# Shaping a nanobody interface against a DUF6876 protein

The target is a DUF6876 domain-containing protein from Synergistales: METSDRIRSALACQIGTEHYWKVFPDDDAFKITDGVKMMAEMCEAFWLVADILACQHTQKAKRKALQTWTLTLNTKDKSADALLIGEDGNGRILAKLEIPYTDFPLPEGITLFLEDGVLLLPSEH

The starting binder is a 113-residue nanobody: DVQLQASGGGSVQAGGSLRLSCVASQNISDFLYVGWYRQVPGSQRERVALIVFEFITYAGSVEGRFTISRDNAKNSIYLQMNNLKPEDSAVYYCRAKNYRDYWGQGTQVTVSS

The site comprises a helical surface bearing target F46, W47, A50 and D51, with E44 just before it. Target K22 to P25 form one flank, and I99 to D103 the other. Both chains are numbered sequentially, without an antibody scheme. All structures and binding effects are model predictions, untested by experiment. Each variant is built on and compared with the baseline, the best design so far.

## CDR1 and the helical surface

The first variant carries L32N, replacing a CDR1 leucine that rests against target A50. Predicted affinity decreases sharply. The model finds no reliable binding pose, perhaps because a polar amide suits this nonpolar patch poorly.

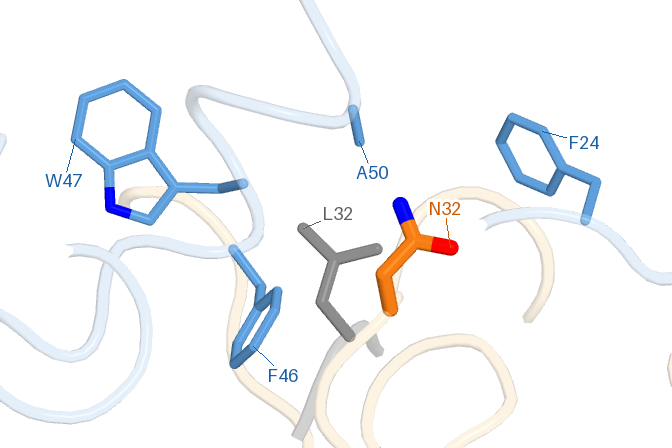
L32N beside target F24, F46, W47 and A50, with the old side chain gray, the new one orange and target residues blue. The close-ups each come from a single predicted structure, whose polar contacts are dashed; the text goes by what most predictions agree on, which may be fewer bonds.

Y33T, E54G and K97R alter all three CDRs. Y33 lies against target E44 and F46, E54 touches target P25, and K97 contacts target E44 while pairing with D103. The combination is computed to be strongly unfavorable. No dependable complex emerges, and the three effects cannot be separated.

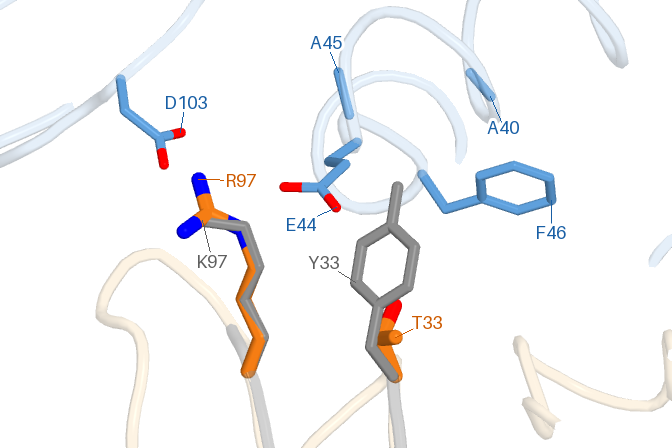
K97R and Y33T, overlaid on the baseline pose, near target E44, F46 and D103.

## The acidic residues and the aromatic patch

N98R replaces a CDR3 asparagine that only grazes target W47. Predicted affinity increases, and this variant becomes the baseline. The arginine forms a salt bridge with target D51, which probably outweighs the loss of packing between binder K97 and target E44.

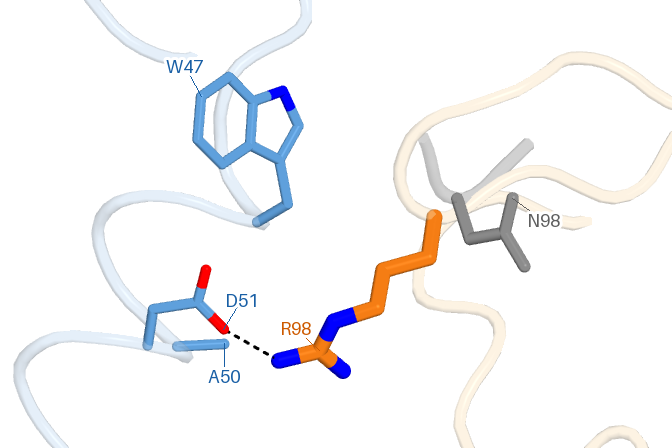
N98R with target W47, A50 and D51.

The next variant pairs E54Q, beside target P25, with R95S, at a CDR3 arginine that forms a salt bridge with target E44. It is expected to be a weaker binder. Q54 adds a hydrogen bond to the backbone of target K22, but S95 makes no lasting contact. The missing salt bridge is the likelier cause, although neither substitution is tested alone.

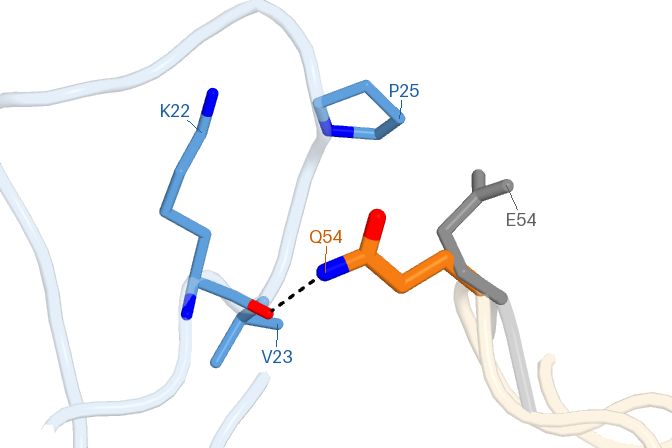
E54Q with target K22, V23 and P25.

L32R and F53R place arginines where L32 touches target W47 and A50, and where F53, in CDR2, sits among target V23, F24, F46 and A50. The pair is expected to hurt badly. The binder can no longer be placed with confidence, plausibly because burying charges against a hydrophobic surface is costly.

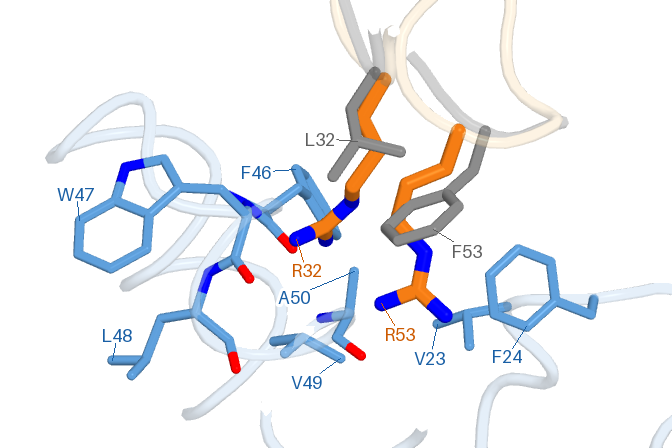
F53R and L32R, overlaid on the baseline pose, near target V23, F24, F46, W47 and A50.

R98Q substitutes a neutral amide for the arginine paired with target D51. Predicted affinity decreases greatly. Q98 merely brushes target W47, while binder Y33 loses a hydrogen bond to the target E44 backbone and binder Y99 loses contact with target Y101. Engaging target D51 thus appears to matter.

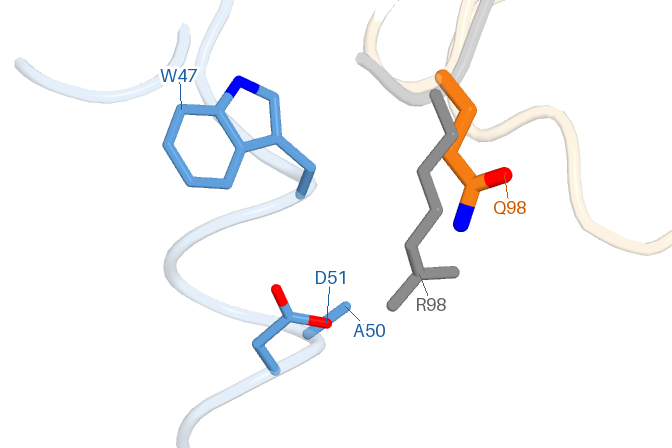
R98Q with target W47, A50 and D51.

Y33T and E54G next accompany F55Y. In the baseline, Y33 hydrogen-bonds to the target backbone from E44 to F46, E54 touches target P25, and F55, in CDR2, leans on target F46. This set is computed to be unfavorable. Y55 gains a hydrogen bond to the target K22 backbone, but T33 and G54 hardly reach the target, so lost contact may outweigh that gain.

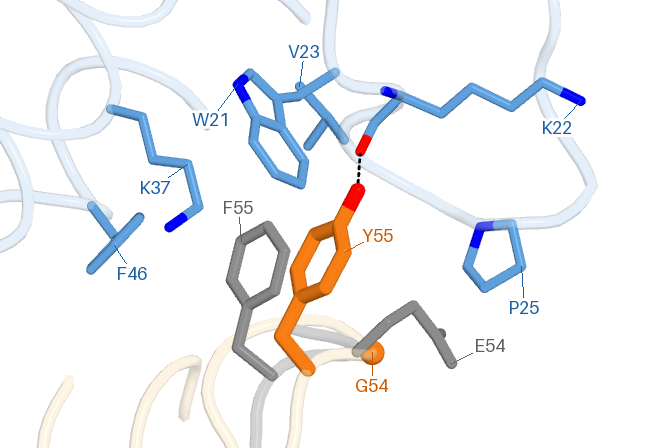
F55Y and E54G with target K22, V23, P25 and F46.

R98K offers target D51 a different positive side chain in place of its arginine partner. The substitution is expected to hurt. Lysine forms no salt bridge and only skims target W47. Charge alone therefore seems insufficient, and arginine's longer reach and broader hydrogen-bonding group may make the difference.

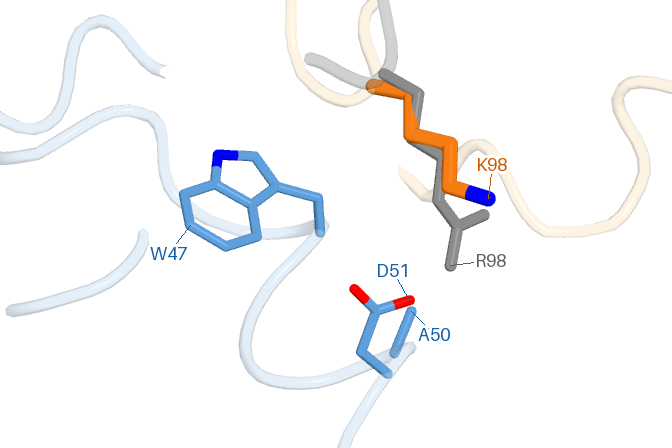
R98K with target W47, A50 and D51.

## CDR1, CDR2 and the K22 to P25 flank

L32V, V34I and F55Y are introduced together. L32 contacts target W47 and A50, V34 in CDR1 has no stable target partner, and F55 touches target F46. The variant is expected to be a stronger binder, and all three substitutions join N98R in the baseline. V32 rests against target F46 and W47, while I34 stays out of contact. Y55 hydrogen-bonds to the target K22 backbone and lies against V23 and P25. That bond is a plausible contributor, but F55Y also appeared in an unfavorable combination, and no single substitution can take the credit.

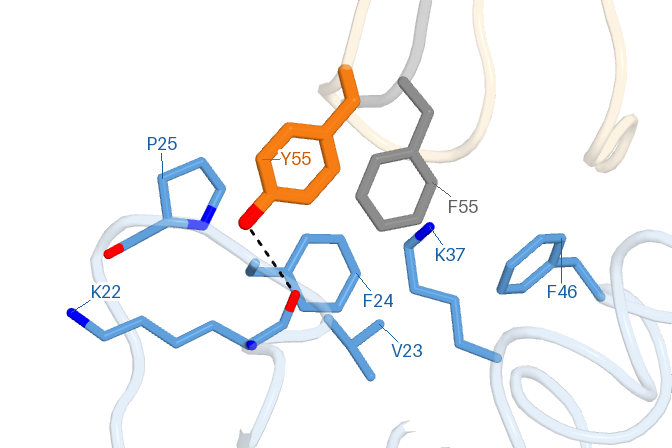
F55Y with target K22, V23, P25 and F46.

E54D shortens the acidic side chain next to target P25. Predicted affinity is essentially unchanged, and the baseline keeps E54. Aspartate touches target F24 as well as P25 but approaches the negative charge of target D26, so packing and repulsion may cancel.

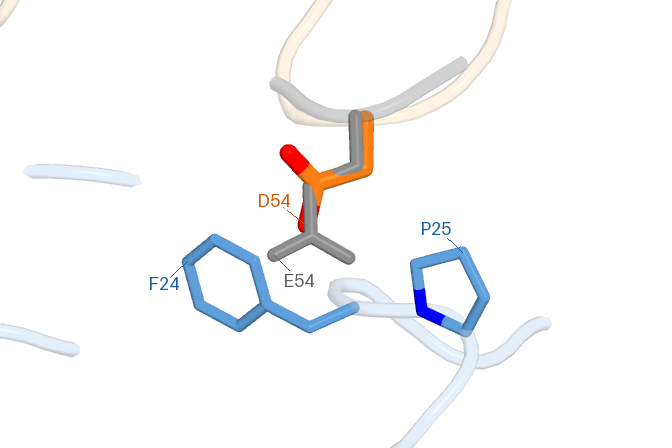
E54D with target F24 and P25.

Another variant combines Y33T, E54G and Y55D. Y33 contacts target E44 to F46, E54 meets target P25, and Y55 spans target K22, V23 and P25. Predicted affinity decreases. Neither T33 nor D55 holds a contact, and G54 scarcely reaches target P25, suggesting that too much of the interface has been stripped away.

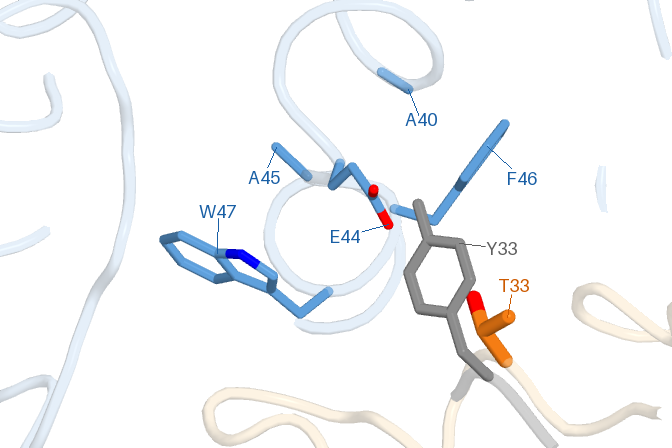
Y33T, one of the three substitutions, with target A40 and E44 to W47.

Y33T alone replaces the ring that lies on target E44 and F46 and the hydroxyl that bonds to the target backbone at A45 and F46. The effect is computed to be roughly neutral, and Y33 stays. Threonine makes no persistent contact, although binder K97 regains its packing against target E44. The contacts do not readily explain this tolerance. It does suggest that the earlier losses involving Y33T owe more to the accompanying substitutions, or to their combination.

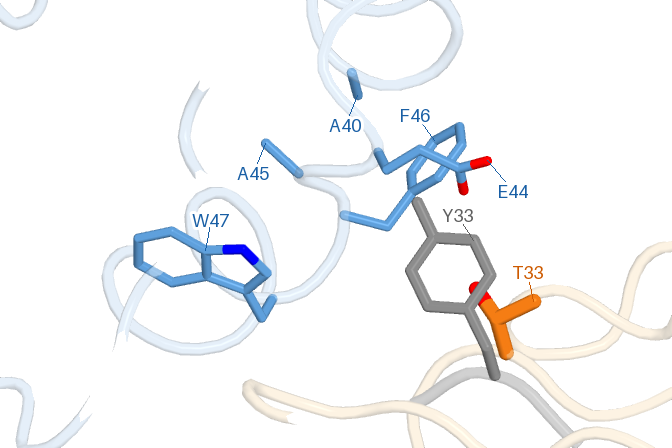
Y33T with target A40 and E44 to W47.

## CDR3, D51 and the I99 to D103 flank

R98Y and D101A both fall in CDR3. R98 pairs with target D51, while binder D101 sits near the like charges of target E44 and D103. Together they are expected to help, and both enter the baseline. Y98 hydrogen-bonds to target D51 and packs against W47, A50 and D51. A101 makes no stable contact, and binder K97 gains packing and a hydrogen bond to the backbone at target E44. Broader packing and relief of repulsion are both plausible reasons, and this variant cannot distinguish them.

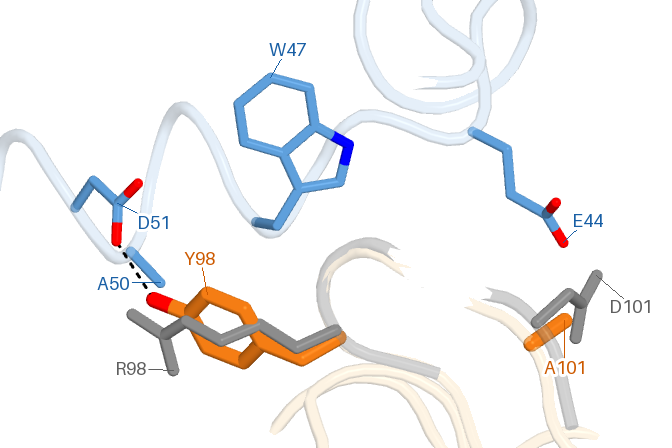
R98Y and D101A with target E44, W47, A50 and D51.

F53N, Y55R and Y98N exchange three aromatic residues for polar ones. F53 contacts target V23, F24, F46 and A50, Y55 bonds to target K22, and Y98 covers target W47, A50 and D51. This variant is expected to be a much weaker binder. Of the four partners of F53, N53 retains only target F46. R55 grazes target K22, and N98 makes just a backbone hydrogen bond with target W47. Binder Y99 gains contacts with target T102 and D103, apparently too little to replace the lost aromatic packing.

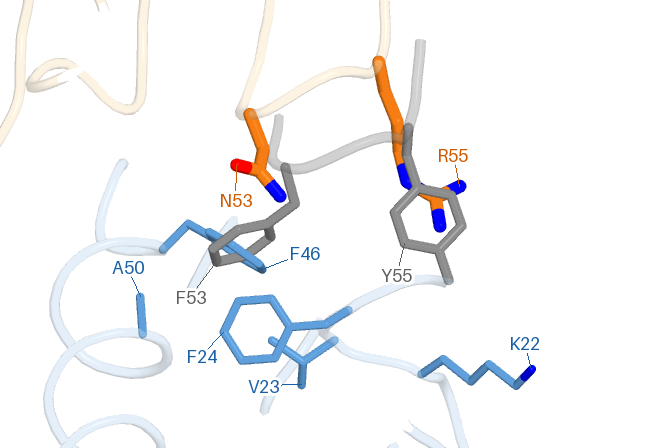
F53N and Y55R with target K22, V23, F24, F46 and A50.

Y98Q, Y99K and R100E change consecutive CDR3 residues. Y98 and Y99 both contact target W47 and hydrogen-bond to D51, Y99 also lies along target I99 to Y101, and R100 touches target Y101. Predicted affinity decreases steeply. No credible pose remains, possibly because both rings covering target W47 are gone.

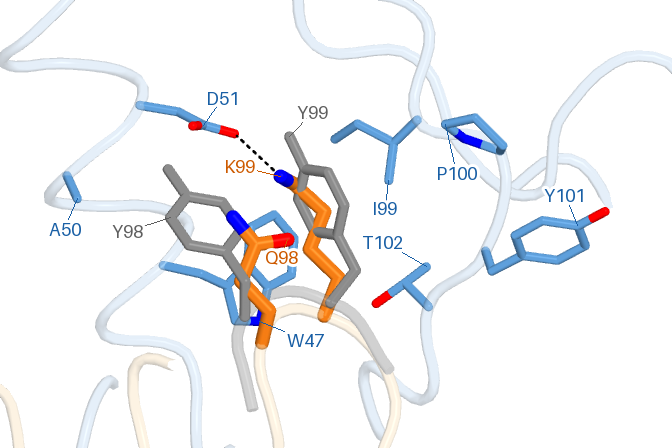
Y99K and Y98Q with target W47, D51 and I99 to T102.

Y99L and R100D replace the tyrosine that spans target W47, D51 and I99 to Y101, and the arginine beside target Y101. The pair is computed to be highly unfavorable. The binder adopts a different pose, with L99 against target A54 and H57 and D100 out of contact. Leucine lacks the hydroxyl to bond with target D51, and aspartate adds negative charge near an acidic surface, so either could contribute.

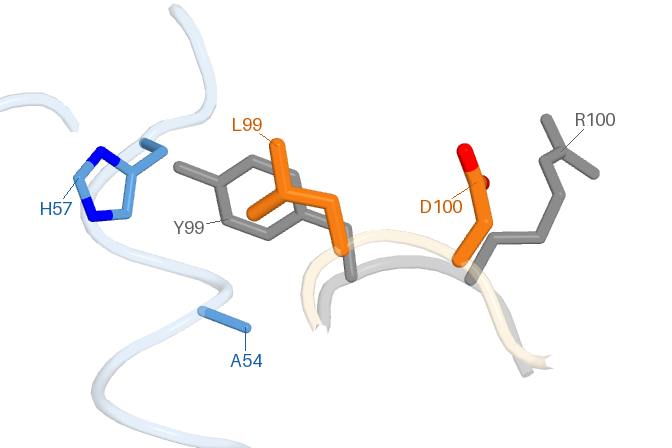
Y99L and R100D near target A54 and H57, with the baseline overlaid on the variant's pose.

## The interface as a whole

The best design carries L32V, V34I, F55Y, N98Y and D101A relative to the start. Its interface is modelled with confidence, and it is expected to be a much stronger binder than the starting nanobody.

Its sequence is: DVQLQASGGGSVQAGGSLRLSCVASQNISDFVYIGWYRQVPGSQRERVALIVFEYITYAGSVEGRFTISRDNAKNSIYLQMNNLKPEDSAVYYCRAKYYRAYWGQGTQVTVSS

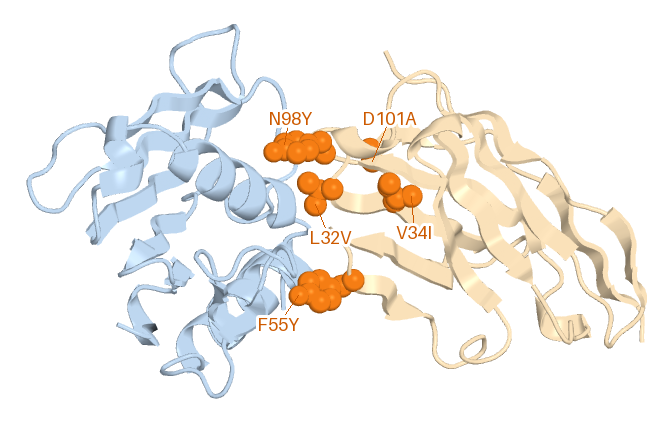
The final complex, with the target pale blue, the binder pale orange and the side chains that differ from the start as orange spheres.

The predictions favor a nonpolar center, with an aliphatic residue at binder position 32 and phenylalanine at 53 covering the patch around target F46. At 98 they favor a side chain that engages target D51, as arginine and tyrosine do. The preferred design also has Y55 bonded to the target K22 backbone, Y99 and R100 against target Y101, R95 and K97 paired with target E44 and D103 respectively, and a neutral residue at 101, although these positions were varied only in combination. Threonine at 33 and aspartate at 54 are each tolerated.

The predictions disfavor polar or charged residues in the nonpolar center, amides or lysine at 98, and combinations that strip the CDR2 contacts, remove the CDR3 tyrosines or put an acid at 100.